The target is a PIN domain-containing protein from Imperialibacter.

Target sequence: MKIIVDTNIVFIGILNSSGNIGRLLIHSKAILEFYSSEYLFVEIESHFPKLLTLTNLGSDELSELIATVTSDITFLSDSFLSNSSLKSAYDIVKDIDADDLLFVAMASNVPDAKLWTGDKKLYGGLLKKGVSNVITTADLLTYLNKRSAE

Starting minibinder sequence: GPFIDLLGKRYYVAMLRQLWIRILFLKDKAKDNPELVKRLEELAEHIEEQMDFIQKNEDDPDLKYEELDKIYKEIEKKFNKLEDEVKEFVNQ

Modelled complex:
């Protein structure tokens, strides 16, 4: 199953790598294919001082943690999405929540991909519009539990 | 930091793309003010030109990071001014 991972999912995984989201990112590569944008590294760089404070790690230790959390993610080039693809995603999300435009566009342009979100407003708003390529942490855990129970 | 080194010059393309995306939202908020919409469209076009320039010259050693930073900072300043003007318009 192909999964689009946004900035919030990765930051939660960094801040609590032993939690459900962290374990999904680190230990699910046999079943889940993770994709994200190179832009995510711009966000990590911008927030690196805050992440140092919140984790109470040294710079090298935090960089290793980020590498561990992101090691199974395929990062697509910024040029993967055309301006027209971004405008189409904008028309979908403009009356819901704008913060995830890039990742909504990725989910629409990576074949058979689902956007992983913990944002209930985005999830519910997309479903109301008939956009069904979204998935929650609970659904991912259920999917993996069914596979492992075999 | 270490993630600028990972992306190299594409780091600036990604940052410019984000400003371009934010202009789509500002244009919608300002849609009843044709002058603000025109200025937002002009900035978006300029951003597109700079992204294309950087992508086509990514491997050119004469395109220095100092120049890229200057390009981004100038665009960010214009963006912040227009964002403030759109906020003022919406609050009237």
């Amino acid at each position: 199953m192909k999964i689009i991972v946004d900035t919030n999912i990765v930051f939660i995984g960094i801040l609590n790598s032993s939690g459900n989201i962290g374990r999904l990112l680190i230990h699910s590569k046999a079943i889940l294919e993770f994709y994200s944008s190179e832009y995510l590294f711009v966000e990590i760089e911008s927030h690196f001082p805050k992440l140092l404070t919140l984790t109470n790690l040294g710079s090298d230790e935090l960089s290793e943690l980020i590498a561990t959390v992101t090691s199974d993610i395929t990062f697509l080039s910024d040029s993967f999405l055309s301006n027209s693809s971004l405008k189409s995603a904008y028309d979908i999300v403009k009356d819901i929540d704008a913060d995830d435009l890039l990742f909504v566009a990725m989910a629409s342009n990576v074949p058979d991909a689902k956007l992983w979100t913990g944002d209930k407003k985005l999830y519910g708003g997309l479903l109301k519009k008939g956009v069904s390529n979204v998935i929650t942490t609970a659904d991912l855990l259920t999917y993996l539990n069914k596979r492992s129970a075999e | 930091g270490p993630f600028i080194d990972l992306l190299g010059k594409r780091y600036y393309v990604a940052m410019l793309r984000q400003l371009w995306i934010r202009i789509l939202f500002l244009k919608d908020k300002a849609k009843d003010n044709p002058e603000l919409v025109k200025r937002l469209e002009e900035l978006a076009e300029h951003i597109e030109e700079q992204m294309d320039f950087i992508q086509k010259n990514e491997d050119d050693p004469d395109l220095k990071y100092e120049e890229l930073d200057k390009i981004y900072k100038e665009i960010e300043k214009k963006f912040n001014k227009l964002e403030d003007e759109v906020k003022e318009f919406v609050n009237q």

All structures here are models, and every gain, loss or tie in binding is calculated rather than measured.

## Mutant 1

R10V/Q55T is predicted to bind more weakly than the starting design, which remains the parent. In the binder's second helix, R10 forms a salt bridge with target E38, which a short, uncharged valine hardly reaches. That seems the likelier cause, since Q55, in the third helix, only grazes target S79 to begin with.

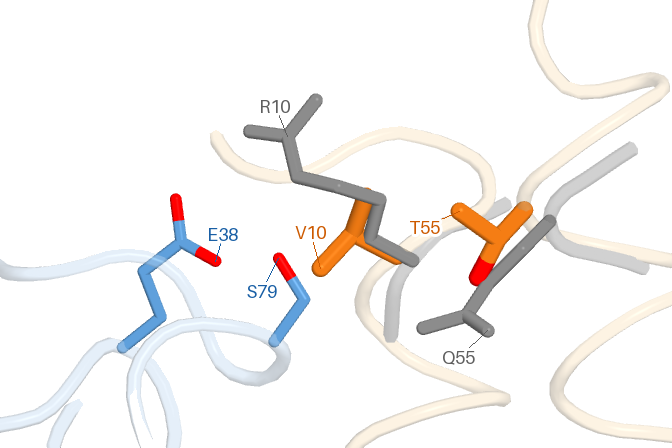
R10V/Q55T beside target E38 and S79, with old side chains gray, new ones orange and target residues blue. Dashes in these pictures mark polar contacts in a single prediction; the text goes by what most predictions agree on, which may be fewer bonds.

## Mutant 2

With F3L/L24W, predicted affinity is lower, so neither swap is kept. F3, in the first helix, nestles against target F41, I44, E45, F48 and I66. Leucine no longer reaches F48 or I66, suggesting that this greasy patch needs a larger side chain. W24 still lies against target K87 and Y90 but loses the backbone hydrogen bond to Y90, so it may share the blame.

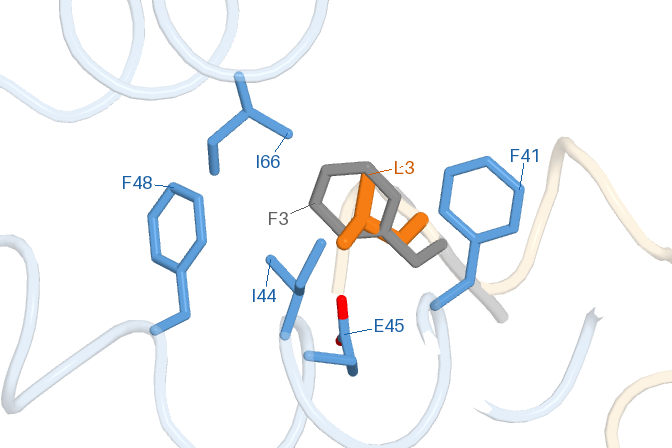
F3L with target F41, I44, E45, F48 and I66.

## Mutant 3

F3Y/Q55R improves predicted binding and becomes the parent. Tyrosine preserves the aromatic ring and all of phenylalanine's contacts. The clearer change is at binder position 55, where the long, positive arginine forms a salt bridge with target D78. That plausibly explains the gain, though the swaps are not tested separately.

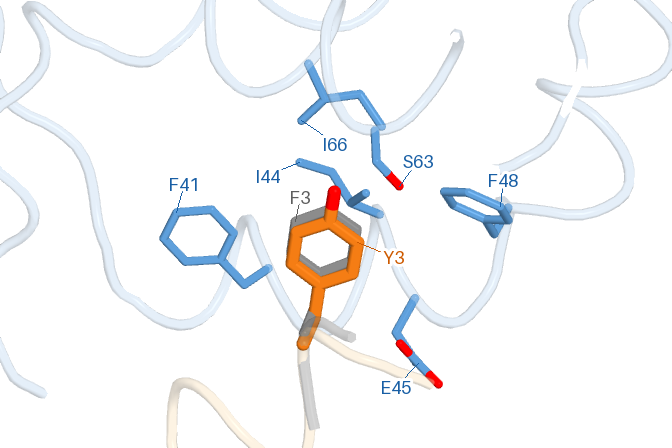
F3Y with target F41, I44, E45, F48, S63 and I66.

## Mutant 4

I4K/L6M is predicted to bind more tightly, and both first-helix swaps carry forward. K4 still rests against target E45 and adds a backbone hydrogen bond to it. A positive charge near that glutamate may also help, although no salt bridge appears. M6 takes over leucine's hydrophobic contact with target F41.

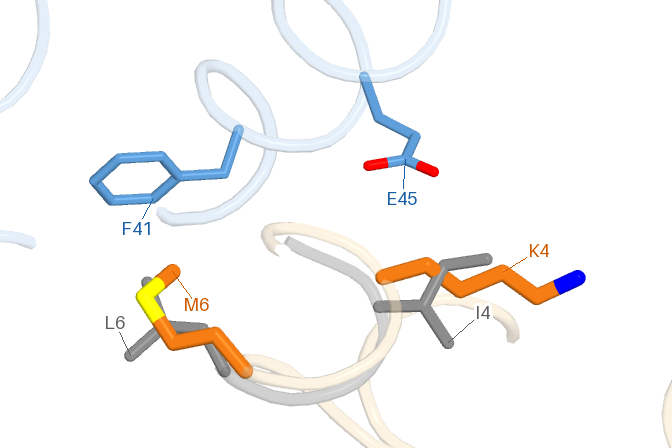
I4K/L6M with target F41 and E45.

## Mutant 5

For W20F/I21V/L24E/R55H, predicted affinity is much lower, and the parent stays. Along the binder's second helix, F20 loses tryptophan's contact with target K87, V21 holds on to L86 and L101, and E24 only brushes K87 and Y90 where leucine sat snugly. H55 also gives up the bridge to target D78. Thinner packing and the lost charge pair could both matter.

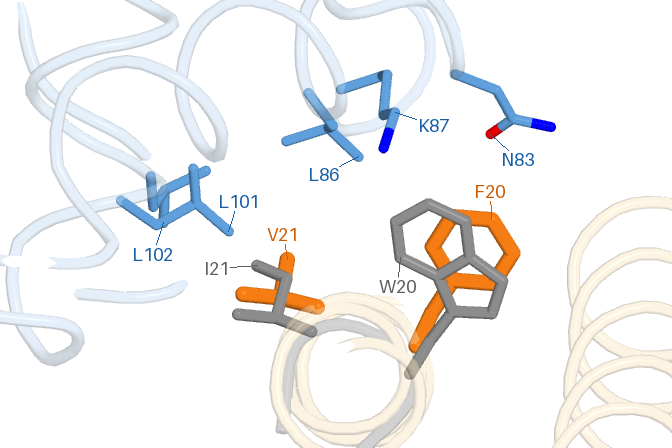
W20F/I21V with target N83, L86, K87, L101 and L102.

## Mutant 6

G1S/Y3H/L7E/V13I is far inferior by the score and is discarded. The binder's N-terminal end largely lets go: S1 loses glycine's backbone hydrogen bond to target E45, H3 retains only a faint touch on F41, and E7 abandons leucine's contacts with E38 and F41. Polar side chains probably suit this patch poorly, and E7 brings a like charge near E38. I13 simply preserves valine's contact with target D78.

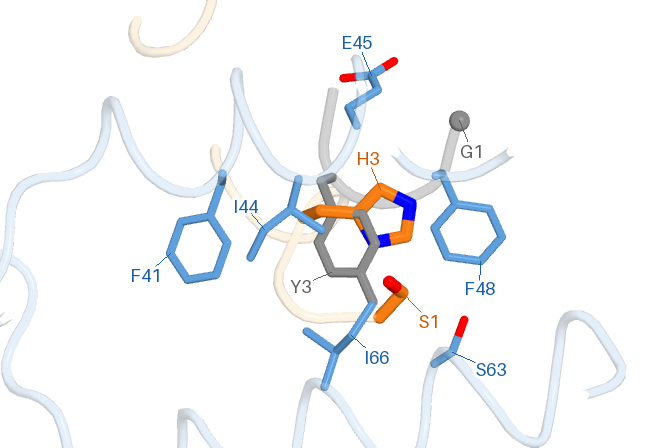
Y3H/G1S with target F41, I44, E45, F48, S63 and I66.

## Mutant 7

Predicted affinity is higher for P2K/R10K/V13A/A14I, making it the new parent. In the second helix, A14 touches only target Y39, whereas isoleucine spreads across E38, Y39, V42 and D78. Filling that space is the most plausible benefit, though it is not isolated. K10 maintains the salt bridge to target E38, A13 mostly withdraws from D78, and K2, like the proline it replaces, barely meets the target.

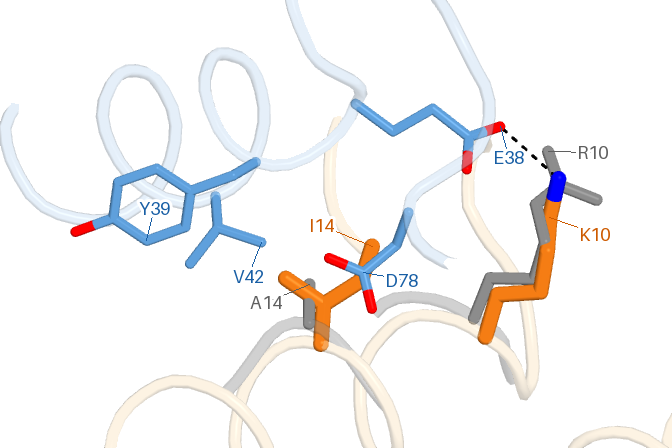
A14I/R10K with target E38, Y39, V42 and D78.

## Mutant 8

L7F/Q18N is predicted to bind much more weakly, so the parent is unchanged. F7 touches target E38 and F41 just as leucine does, and N18 stays against Y39 and even adds a hydrogen bond. Some contacts disappear elsewhere, including binder I14 against target E38, perhaps because the bulkier ring crowds its surroundings. The contacts do not really explain so large a drop.

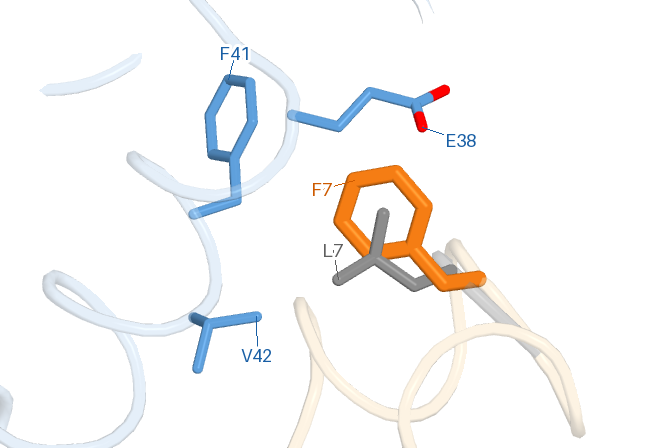
L7F with target E38, F41 and V42.

## Mutant 9

Y3H/R17E/W20A/R55T sharply reduces predicted binding and is dropped. The model cannot place this binder reliably, so only the old contacts offer clues. The swaps replace the tyrosine on the target's F41 patch, the arginine hydrogen-bonded to N83 and the backbone of L81, the tryptophan against N83, L86 and K87, and the arginine paired with D78. Disturbing so many sites together is presumably too much.

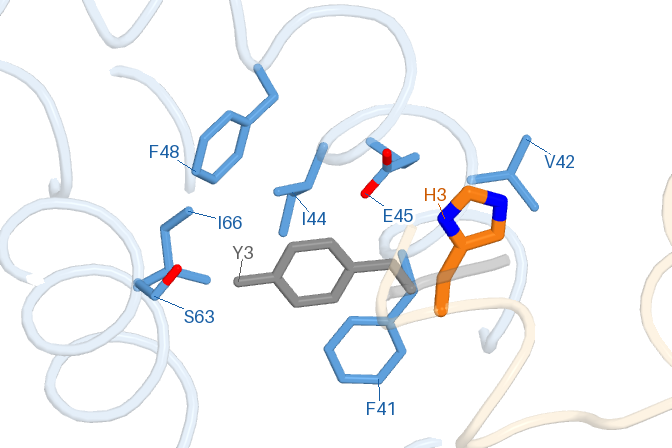
Y3H with target F41, V42, I44, E45, F48, S63 and I66.

## Mutant 10

E48N/E66D leaves predicted binding essentially unchanged, and the parent is retained. In the binder's third helix, N48 makes a hydrogen bond to target N83, which glutamate only skims. Position 66, in the fourth helix, has no lasting target contact either way. An extra hydrogen bond may earn little when both partners could bond to water instead.

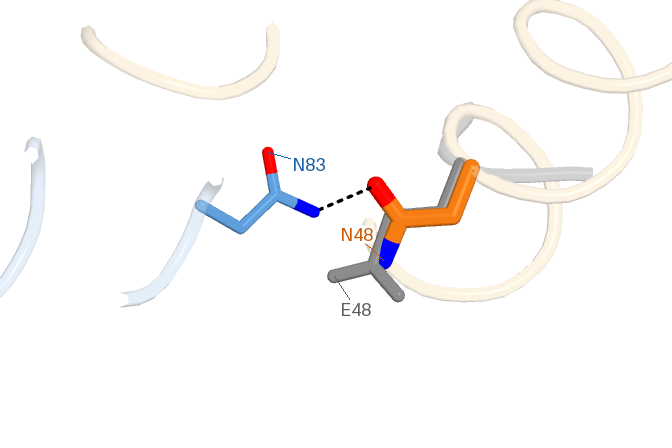
E48N with target N83.

## Mutant 11

K10R/F25W is about level with the parent by the score and is not adopted. Either positive residue at binder position 10 pairs with target E38. At the far end of the second helix's binding face, W25 extends beyond phenylalanine's contact with target Y90 to reach V93 and K94, with no apparent net benefit.

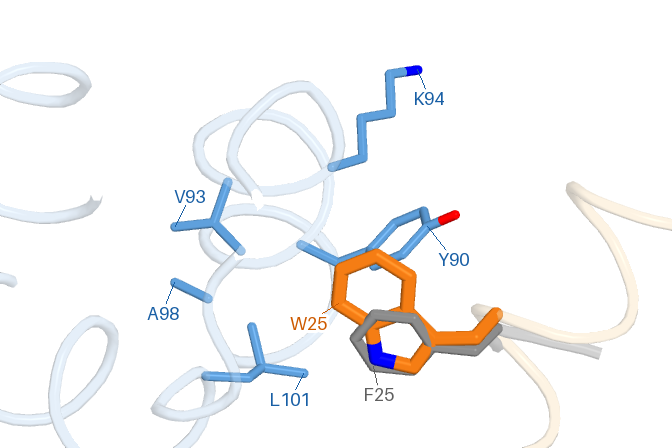
F25W with target Y90, V93, K94, A98 and L101.

## Mutant 12

Predicted binding falls steeply with L7K/F25M/D28Y/R55G, so the parent stands. K7 loses leucine's packing on target E38 and F41, and G55 loses the D78 bridge and the S79 contact. The binder shifts position, and its Y3 leaves target F48. M25 now touches target L86 and L101 as well as Y90, and Y28 leans on K87, but these additions apparently cannot offset the losses.

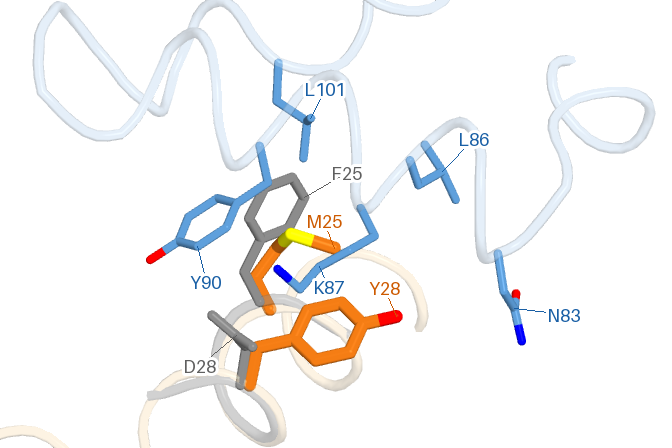
F25M/D28Y with target N83, L86, K87, Y90 and L101, with the old binder overlaid on the new pose.

## Mutant 13

I21Y/L24V has lower predicted affinity and is set aside. Y21 reaches target L102 in addition to L86 and L101, while the shorter V24 keeps Y90 but loses K87. Tyrosine may be too bulky or polar for this leucine cluster, or valine too small for its spot. The pair does not distinguish these explanations.

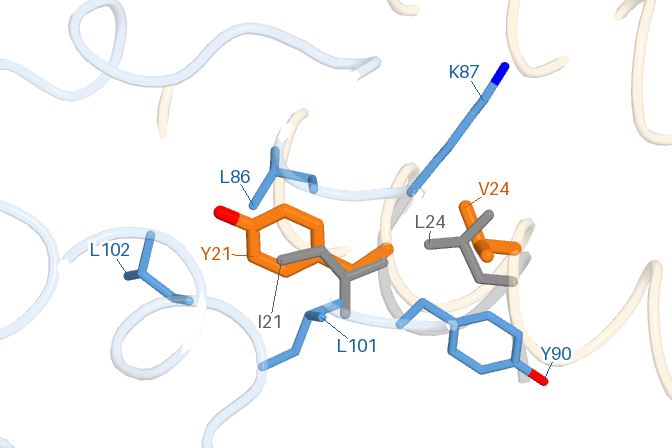
I21Y/L24V with target L86, K87, Y90, L101 and L102.

## Mutant 14

L7A/W20F/F25G/R55Y is inferior by the score, leaving the parent in place. A7 is too short for target E38 and F41, and G25 scarcely touches Y90. F20 keeps tryptophan's partners this time, while Y55 trades the salt bridge to target D78 for hydrogen bonds and packing at D78 and S79. Lost side-chain bulk at positions 7 and 25 may contribute, as may the missing charge.

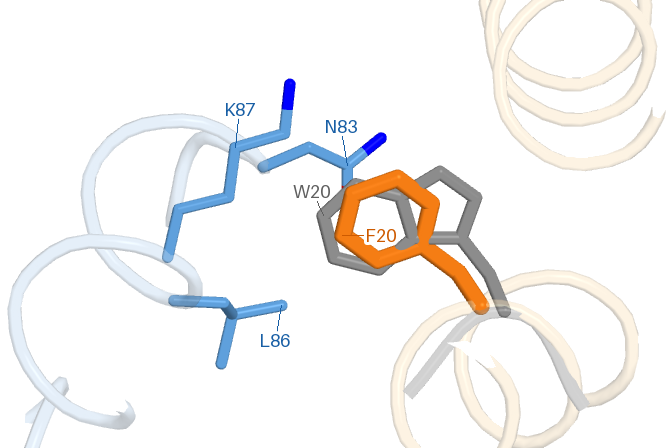
W20F with target N83, L86 and K87.

## Mutant 15

R17Q/F25E/H46D/E48N is predicted to bind more tightly, and all four swaps are kept. Q17 gives up arginine's hydrogen bonds to target L81 and N83, instead bonding to the backbone of D78 and lying against D78 and L86. N48 now bonds to N83. E25 still rests on target Y90, which gains a hydrogen bond from binder D28, while D46 stays off the interface. E48N brought no net gain in mutant 10, so it probably helps here only in combination, if at all.

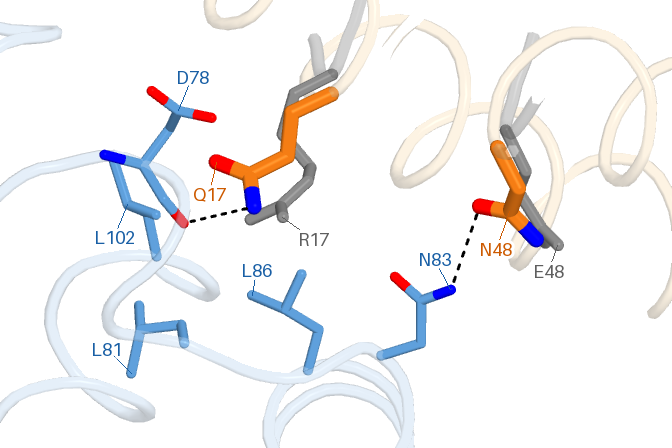
R17Q/E48N with target D78, L81, N83, L86 and L102.

## The final design

Mutant 15 is the best design overall, with a confidently modelled interface and much higher predicted affinity than the start. It carries P2K/F3Y/I4K/L6M/R10K/V13A/A14I/R17Q/F25E/H46D/E48N/Q55R.

Final sequence: GKYKDMLGKKYYAIMLQQLWIRILELKDKAKDNPELVKRLEELAEDINEQMDFIRKNEDDPDLKYEELDKIYKEIEKKFNKLEDEVKEFVNQ

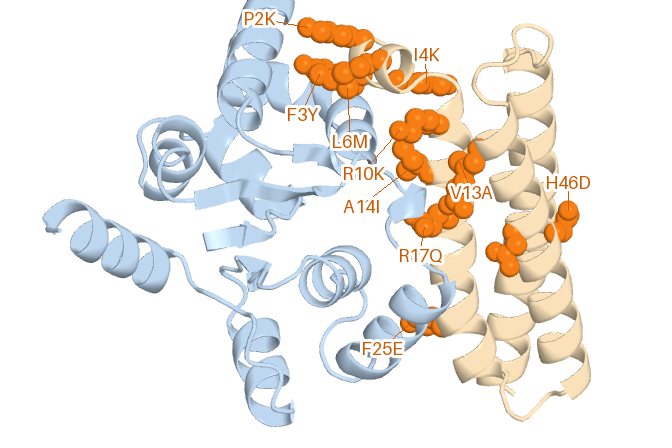
The whole final complex, with the target pale blue, the binder pale orange and side chains that differ from the start as orange spheres.

## What this target wants

Most swaps come in groups, so these preferences are inferences. On the target's patch around F41, F48 and I66, the predictions favor tyrosine or phenylalanine at binder position 3, supported by M6 and L7, with G1 and K4 making backbone hydrogen bonds to target E45. They also favor positive partners for the target's acidic residues: lysine or arginine at 10 for E38, and arginine at 55 for D78.

Along the second helix, the preferred set is a branched, hydrophobic I14 against target Y39, an uncharged, polar Q17 by D78, and hydrophobic W20, I21 and L24 over the surface formed by L86, K87, Y90 and L101. Position 25 looks more tolerant, accepting phenylalanine, tryptophan or glutamate.

The changes to avoid are smaller or more polar rings at 3, leucine at 3, loss of the positive charge at 10 or 55, and replacement of L7, W20, I21 or L24, since every mutant that makes one of them has weaker predicted binding. Extra contacts or hydrogen bonds elsewhere do not reliably compensate.